# Side-chain changes in a nanobody against a HEPN domain protein

Target, a HEPN domain-containing protein from Synechococcales: MQGQGFHAQACYLAAQAAEKALKALVVATGVTPPHSHSLERLMELLDRQGLNVEPLRELRLKALTRMSSQTRYPQGDEAPADLFDAHDSEPALETATSVVGLATALLAG

Starting nanobody (VHH): QVQLQESGGGLVQPGGSLRLSCAASGSISSFNLLGWYRQPPGKQREWVATILSNGGTYYADSVKGRFAISRDNAKNTVYLQMNDLKPEDTAVYYCNAQVRRYESWGQGTQVTVSS

Modelled complex:
């Protein structure tokens, strides 16, 4: 069903949006962003650059990073869509929206 | 250079409510993130709530649904409405203002929730 594929894609897109927002913030601090897909590691880098990232840490960024890895298609296996539903995608989208909002506010200053 | 001063703390019974205020010495509209943090006895300071310049609000899971952050730009004041208070909400509460790397903290106000 399209609904299962939709949830996996939504999780992947949410993780991508959050990653892009944090990388944009890293660039704004004058640092070349790493190729890491770990949002938690990007936040650690921002913390070392002197930004207060505690609101971002409370967010479930580790789970969102894990979903990004799981939504990539492994070698030859059943599509990740069978592993995801609305219980996965709704928190991921909420977290990504929060990360983008917080990162954008930090950039705008 | 902005100075922040919290007020409104006190002793309250479980299930009660308090409203904290944070008065700023200058315009709060110049800060992109305004927020509340707390330090429980013997623990590290933890994030509670943030309000963005665009009005967006974010809350720690432990307070979501019970606390509400708001701001009044004309009064240069940030508020934290705390409802359904629990003993674990006992802490010194700090106001914080941030734009880019600039950050200002208040001195804190004690909230004690005790039966």
């Amino acid at each position: 069903m399209q609904g299962q594929g939709f949830h996996a894609q939504a999780c992947y897109l949410a993780a991508q949006a959050a990653e892009k927002a944090l990388k944009a913030l890293v660039v704004a601090t004058g640092v070349t962003p790493p190729h890491s897909h770990s949002l938690e590691r990007l936040m650690e880098l921002l913390d070392r650059q002197g930004l207060n990232v505690e609101p971002l840490r409370e967010l479930r960024l580790k789970a969102l990073t894990r979903m990004s890895s799981q939504t990539r298609y492994p070698q030859g296996d059943e599509a990740p869509a069978d592993l995801f539903d609305a219980h996965d995608s709704e928190p991921a989208l909420e977290t990504a929206t929060s990360v983008v909002g917080l990162a954008t506010a930090l950039l705008a200053g | 250079q902005v100075q922040l001063q919290e007020s409104g703390g006190g002793l309250v019974q479980p299930g009660g409510s308090l409203r904290l205020s944070c008065a700023a010495s200058g315009s709060i509209s110049s800060f992109n993130l305004l927020g509340w943090y707390r330090q429980p006895p013997g623990k590290q300071r933890e994030w509670v709530a943030t309000i963005l310049s665009n009005g967006g609000t974010y809350y720690a899971d432990s307070v979501k649904g019970r606390f509400a952050i708001s701001r009044d730009n004309a009064k240069n004041t940030v508020y934290l409405q705390m409802n359904d208070l629990k003993p674990e909400d006992t802490a010194v509460y700090y106001c914080n203002a941030q734009v880019r790397r600039y950050e200002s903290w208040g001195q804190g106000t004690q909230v004690t929730v005790s039966s």

The site was mostly helical. The nanobody's CDR1 and CDR2 lay against a largely nonpolar stretch of the target's last helix (S98, G101, L102, A105 and L106), while its framework covered target E54, P55 and E58. CDR3 reached target T29, the loop around N52 and the terminal G109.

Both chains are numbered sequentially, without an antibody numbering scheme. All structures and binding effects were computed, not measured. Each round changed the parent, meaning the best design up to that point.

## 1. E103→Q

In CDR3, E103 lay against target N52 and hydrogen-bonded to it. Predicted affinity fell with glutamine. The variant could not be placed reliably on the target, but a neutral amide may be a weaker partner for N52 than a carboxylate.

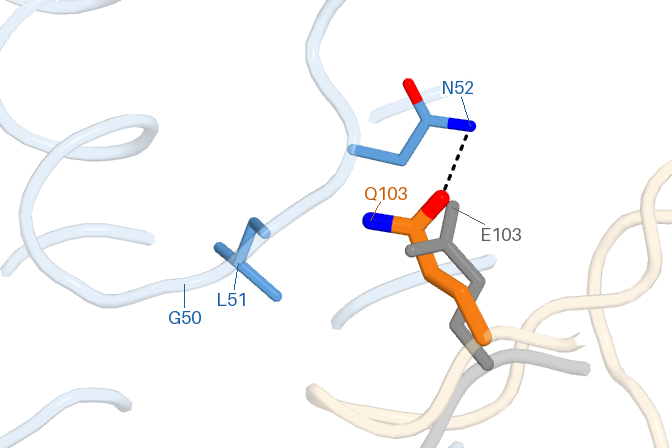
E103→Q near target G50, L51 and N52, with the old side chain in gray, the new one in orange and the target's residues in blue. These views use one predicted model apiece and draw its polar contacts as dashes; the text goes by what most predictions agree on, which may be fewer bonds.

## 2. R100→Q

R100, also in CDR3, rested on target G109 and hydrogen-bonded to its backbone. Computed binding stayed about level, and the parent was kept. Glutamine only grazed target L51 and L106 through G109, suggesting that arginine's hydrogen bond brought little net benefit.

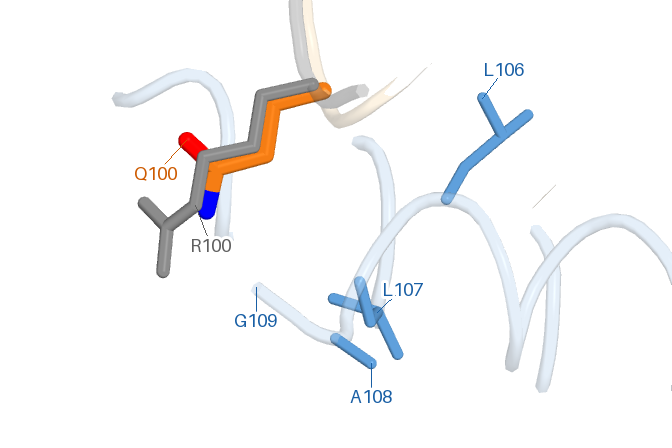
R100→Q beside target L106, L107, A108 and G109.

## 3. L33→Y

CDR1's L33 sat against A105 and L106 on the target's last helix. The tyrosine variant was predicted to bind far worse. No dependable binding arrangement emerged, possibly because a large, rigid ring did not fit so close to the helix.

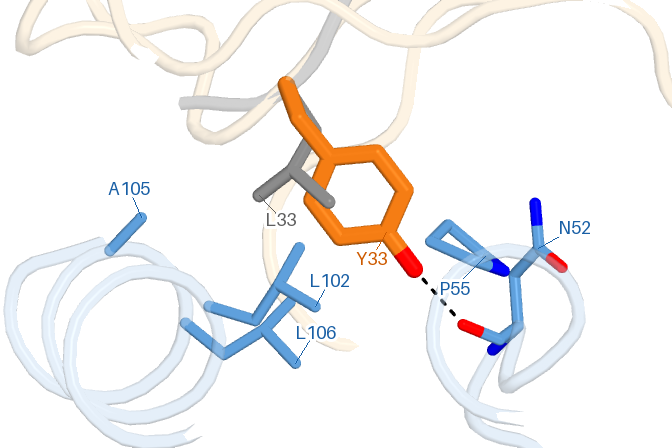
L33→Y among target N52, P55, L102, A105 and L106.

## 4. N32→D

Next door in CDR1, N32 touched target A105 and hydrogen-bonded to its backbone. With aspartate, computed binding went down. The new contacts were uncertain, though a plausible cause is that aspartate, unlike asparagine, cannot donate a side-chain hydrogen bond to a backbone carbonyl.

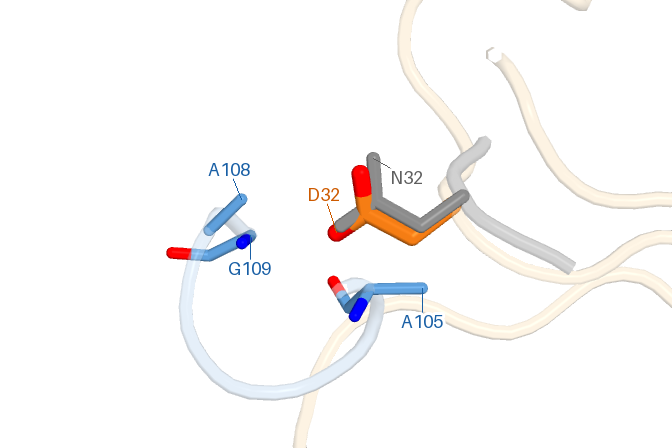
N32→D with target A105, A108 and G109.

## 5. T50→D

T50 in CDR2 only brushed target P55 and L102. The modelled interface deteriorated sharply with aspartate. The model gave no trustworthy placement, but burying a charge beside these nonpolar residues would probably be costly.

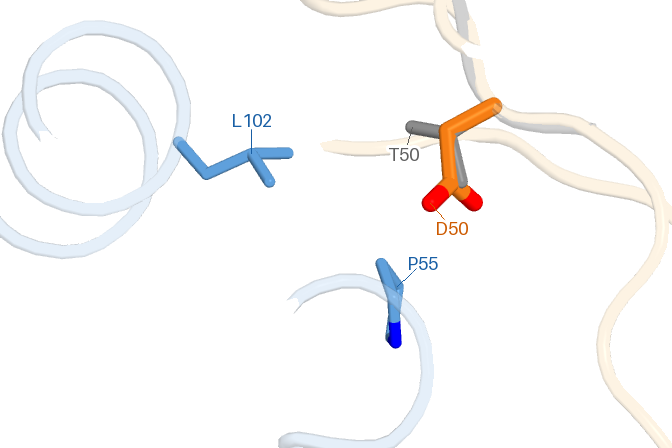
T50→D, laid onto the parent's pose, near target P55 and L102.

## 6. Y58→L

The ring of Y58 in CDR2 leaned on target S98 and L102. Predicted affinity rose with leucine, and this variant became the parent.

L58 kept the same partners. Elsewhere, binder L33 and L52 gained contact with target L102 and binder N32 with target L106, while L33 left target A105. The smaller side chain may have let both loops settle more closely around the helix.

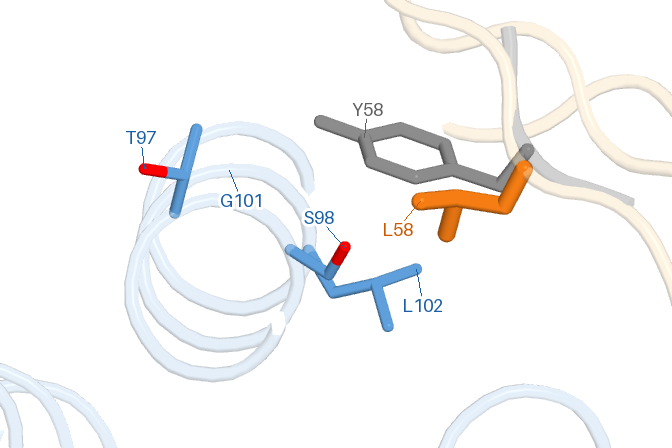
Y58→L against target T97, S98, G101 and L102.

## 7. N96→S

At the base of CDR3, N96 made only glancing contact with target N52. Serine scored below the parent in predicted binding. Its complex was too uncertain to read, and the parent's faint contact does not explain the loss.

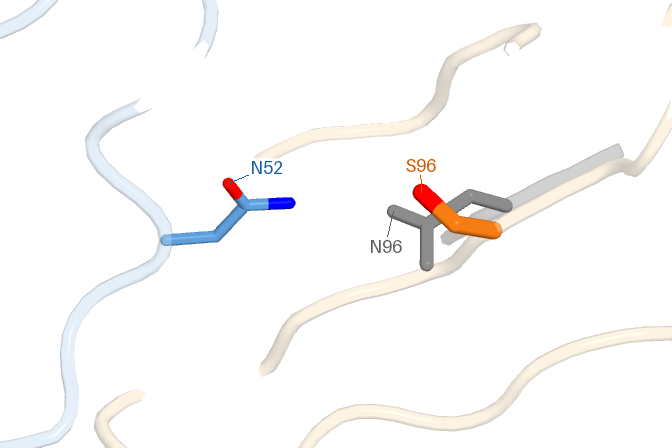
N96→S next to target N52.

## 8. Q98→N

In this parent, Q98 of CDR3 lightly touched target L51, N52 and L106. Shortening it to asparagine sent computed binding far down. There was no reliable structure to inspect, but since both residues carry an amide, reach or geometry probably mattered.

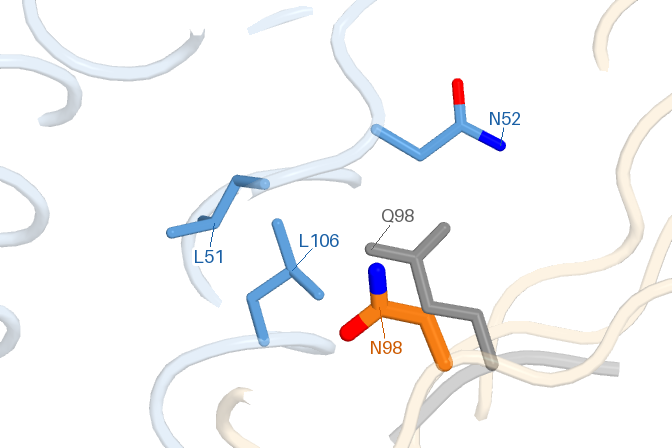
Q98→N with target L51, N52 and L106.

## 9. L33→N

Binder L33 now nestled against target L102 and L106. Predicted affinity fell steeply with asparagine, and the variant's position on the target was unresolved. A polar amide likely suited those leucines poorly. Together with the tyrosine result, this suggests a need for both moderate size and nonpolar character.

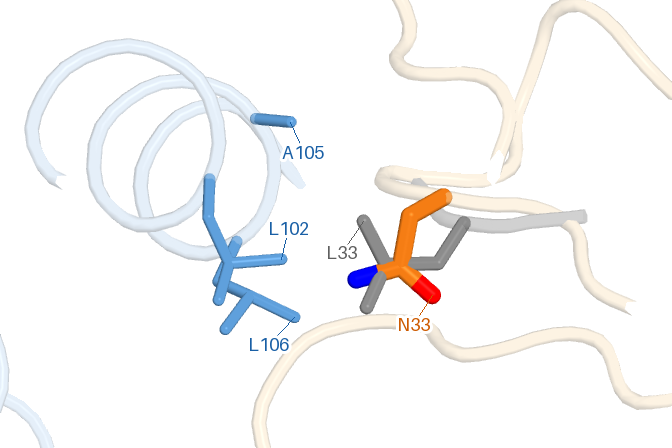
L33→N facing target L102, A105 and L106.

## 10. N96→V

This change put valine in place of binder N96, which skimmed target N52. The variant was predicted to bind much worse and could not be positioned with confidence. As serine had also lost ground, asparagine may help shape the base of CDR3, although the contacts do not establish this.

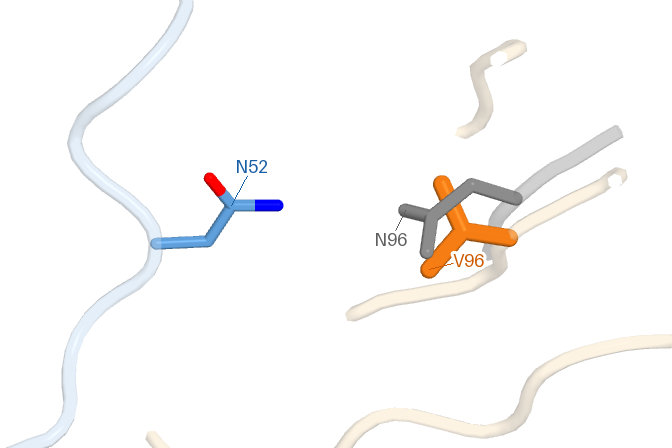
N96→V beside target N52.

## 11. R100→L

Binder R100 still lay against target G109, though without its original hydrogen bond. The modelled interface improved greatly with leucine, which was carried forward alongside L58.

L100 made contact with target A28, on a different helix, and binder Q98 gained a hydrogen bond to the backbone of target N52. Leucine probably found a nonpolar seat that suited it better than it would a charged arginine, steadying CDR3 for that bond.

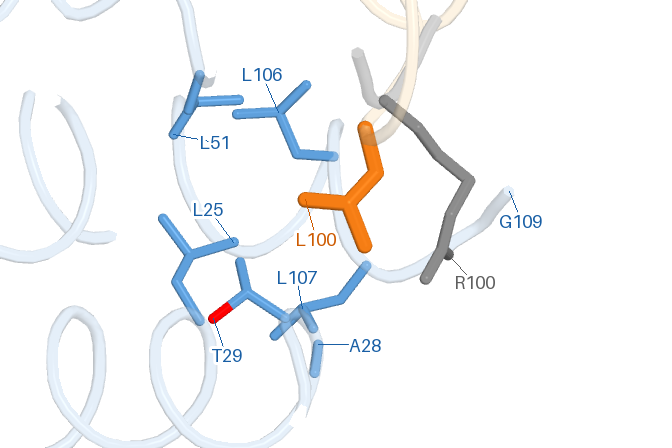
R100→L among target L25, A28, T29, L51, L106, L107 and G109.

## 12. R101→K

R101 in CDR3 just reached target A28 in the new parent. Lysine preserved the charge, but predicted affinity fell.

K101 touched target Q49 and G50 and hydrogen-bonded to the Q49 backbone, while binder Q98 lost its bond to target N52. The new contacts may have drawn the loop out of a more useful position.

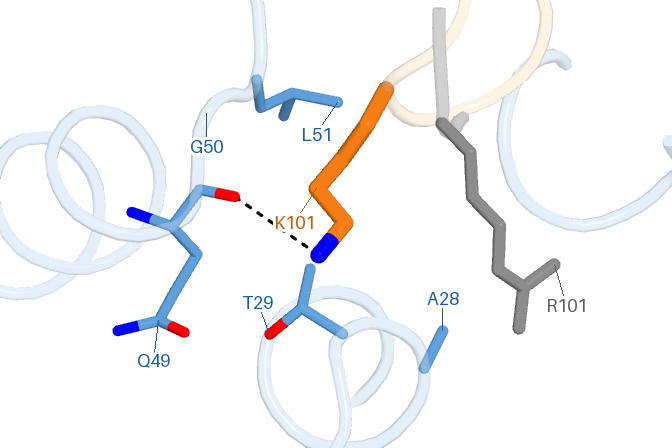
R101→K near target A28, T29, Q49, G50 and L51.

## 13. N32→S

Binder N32 contacted target A105 and L106, still hydrogen-bonding to the A105 backbone. Computed binding went up with serine, so S32 joined L58 and L100 in the parent.

Serine made the same contacts, so they do not explain the gain. Its compact hydroxyl side chain may supply the hydrogen bond with less crowding.

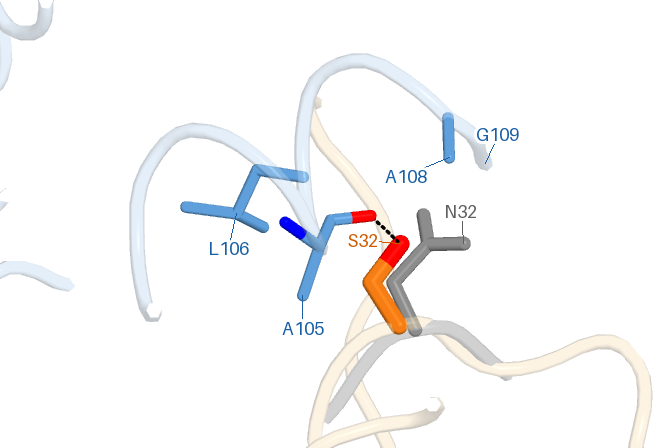
N32→S alongside target A105, L106, A108 and G109.

## 14. E103→G

Binder E103 was hydrogen-bonded to target N52 before glycine replaced it. The modelled interface deteriorated.

G103 had no persistent contact with the target, and binder Q98 lost both its bond to the target's N52 backbone and its contact with target L106. Along with the glutamine result, this suggests that the carboxylate helped anchor CDR3. Glycine's flexibility may have added to the loss.

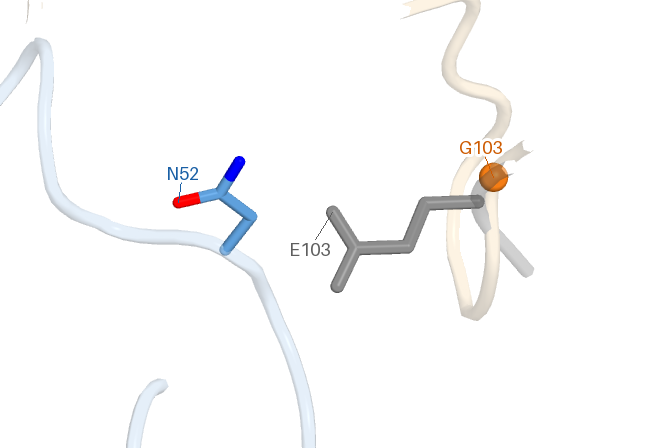
E103→G near target N52.

## 15. S53→L

S53 in CDR2 was in marginal contact with target A105. Leucine left predicted affinity essentially unchanged and was not adopted. It only brushed target A105 and A108, probably staying too exposed for its extra nonpolar surface to help.

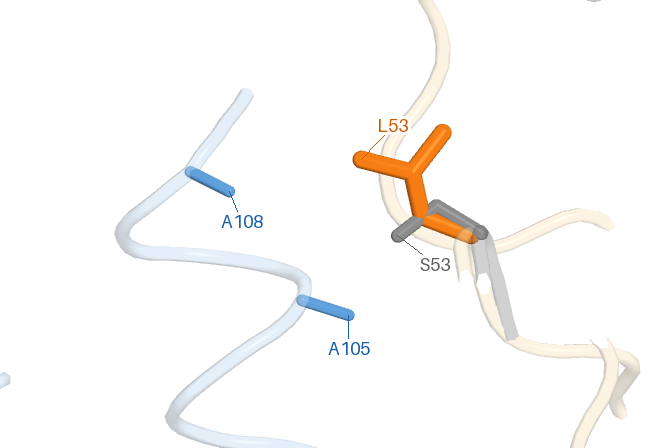
S53→L by target A105 and A108.

## 16. L100→E

Binder L100 was seated on target A28. With glutamate, computed binding dropped far below the parent's.

E100 lay against target G109 instead, as did binder V99. Binder Q98 lost its bond to the backbone of target N52, and binder L52 came away from target A105. Like arginine and glutamine, glutamate was probably too polar for the spot leucine had occupied.

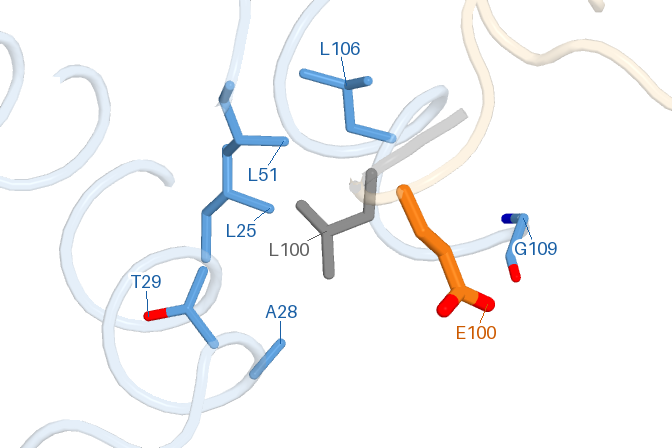
L100→E among target L25, A28, T29, L51, L106 and G109.

## The resulting design

The best design combined N32→S, Y58→L and R100→L. It was predicted to bind far better than the starting nanobody, and its interface was modelled with confidence.

Final sequence: QVQLQESGGGLVQPGGSLRLSCAASGSISSFSLLGWYRQPPGKQREWVATILSNGGTLYADSVKGRFAISRDNAKNTVYLQMNDLKPEDTAVYYCNAQVLRYESWGQGTQVTVSS

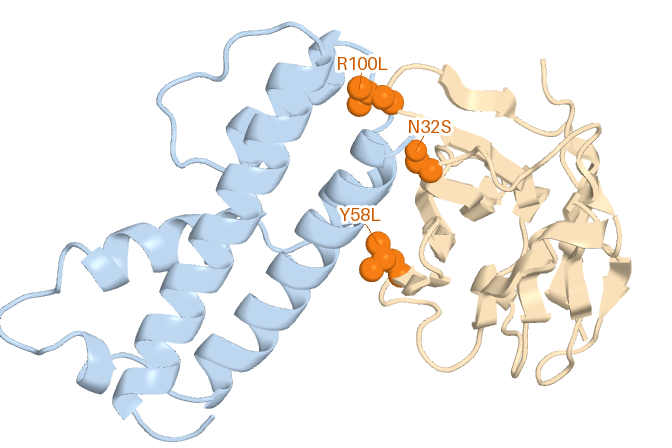
The whole final complex, with the target in pale blue, the nanobody in pale orange and its changed side chains S32, L58 and L100 as orange spheres.

## What this target wants from a binder

The predictions favor medium-sized aliphatic side chains over the target's helices. Binder L33, L52 and L58 covered the face around target L102, A105 and L106, and binder L100 rested on target A28. At binder position 32, they favor a small, neutral hydrogen-bond donor for the target's A105 backbone, with serine the best of those tried.

Around target N52, the preference is polar. Binder Y37, Q98 and E103 hydrogen-bonded to it, and predicted binding was best with N96, Q98 and E103 left intact. Arginine was preferred to lysine at binder position 101, where it bonded to the backbone of target T29 in the final model. In the framework, W47 covered target E54, P55 and E58, and K64 formed a salt bridge with target E94. Those positions, like binder Y37 and L52, were never varied.

On the binder, the predictions argue against a bulky ring or polar amide at 33, aspartate at 32 or 50, a shorter amide at 98, and charged or polar residues at 100. They also discourage treating a light contact as a free position, since changes at 50, 96 and 98 caused some of the largest computed losses.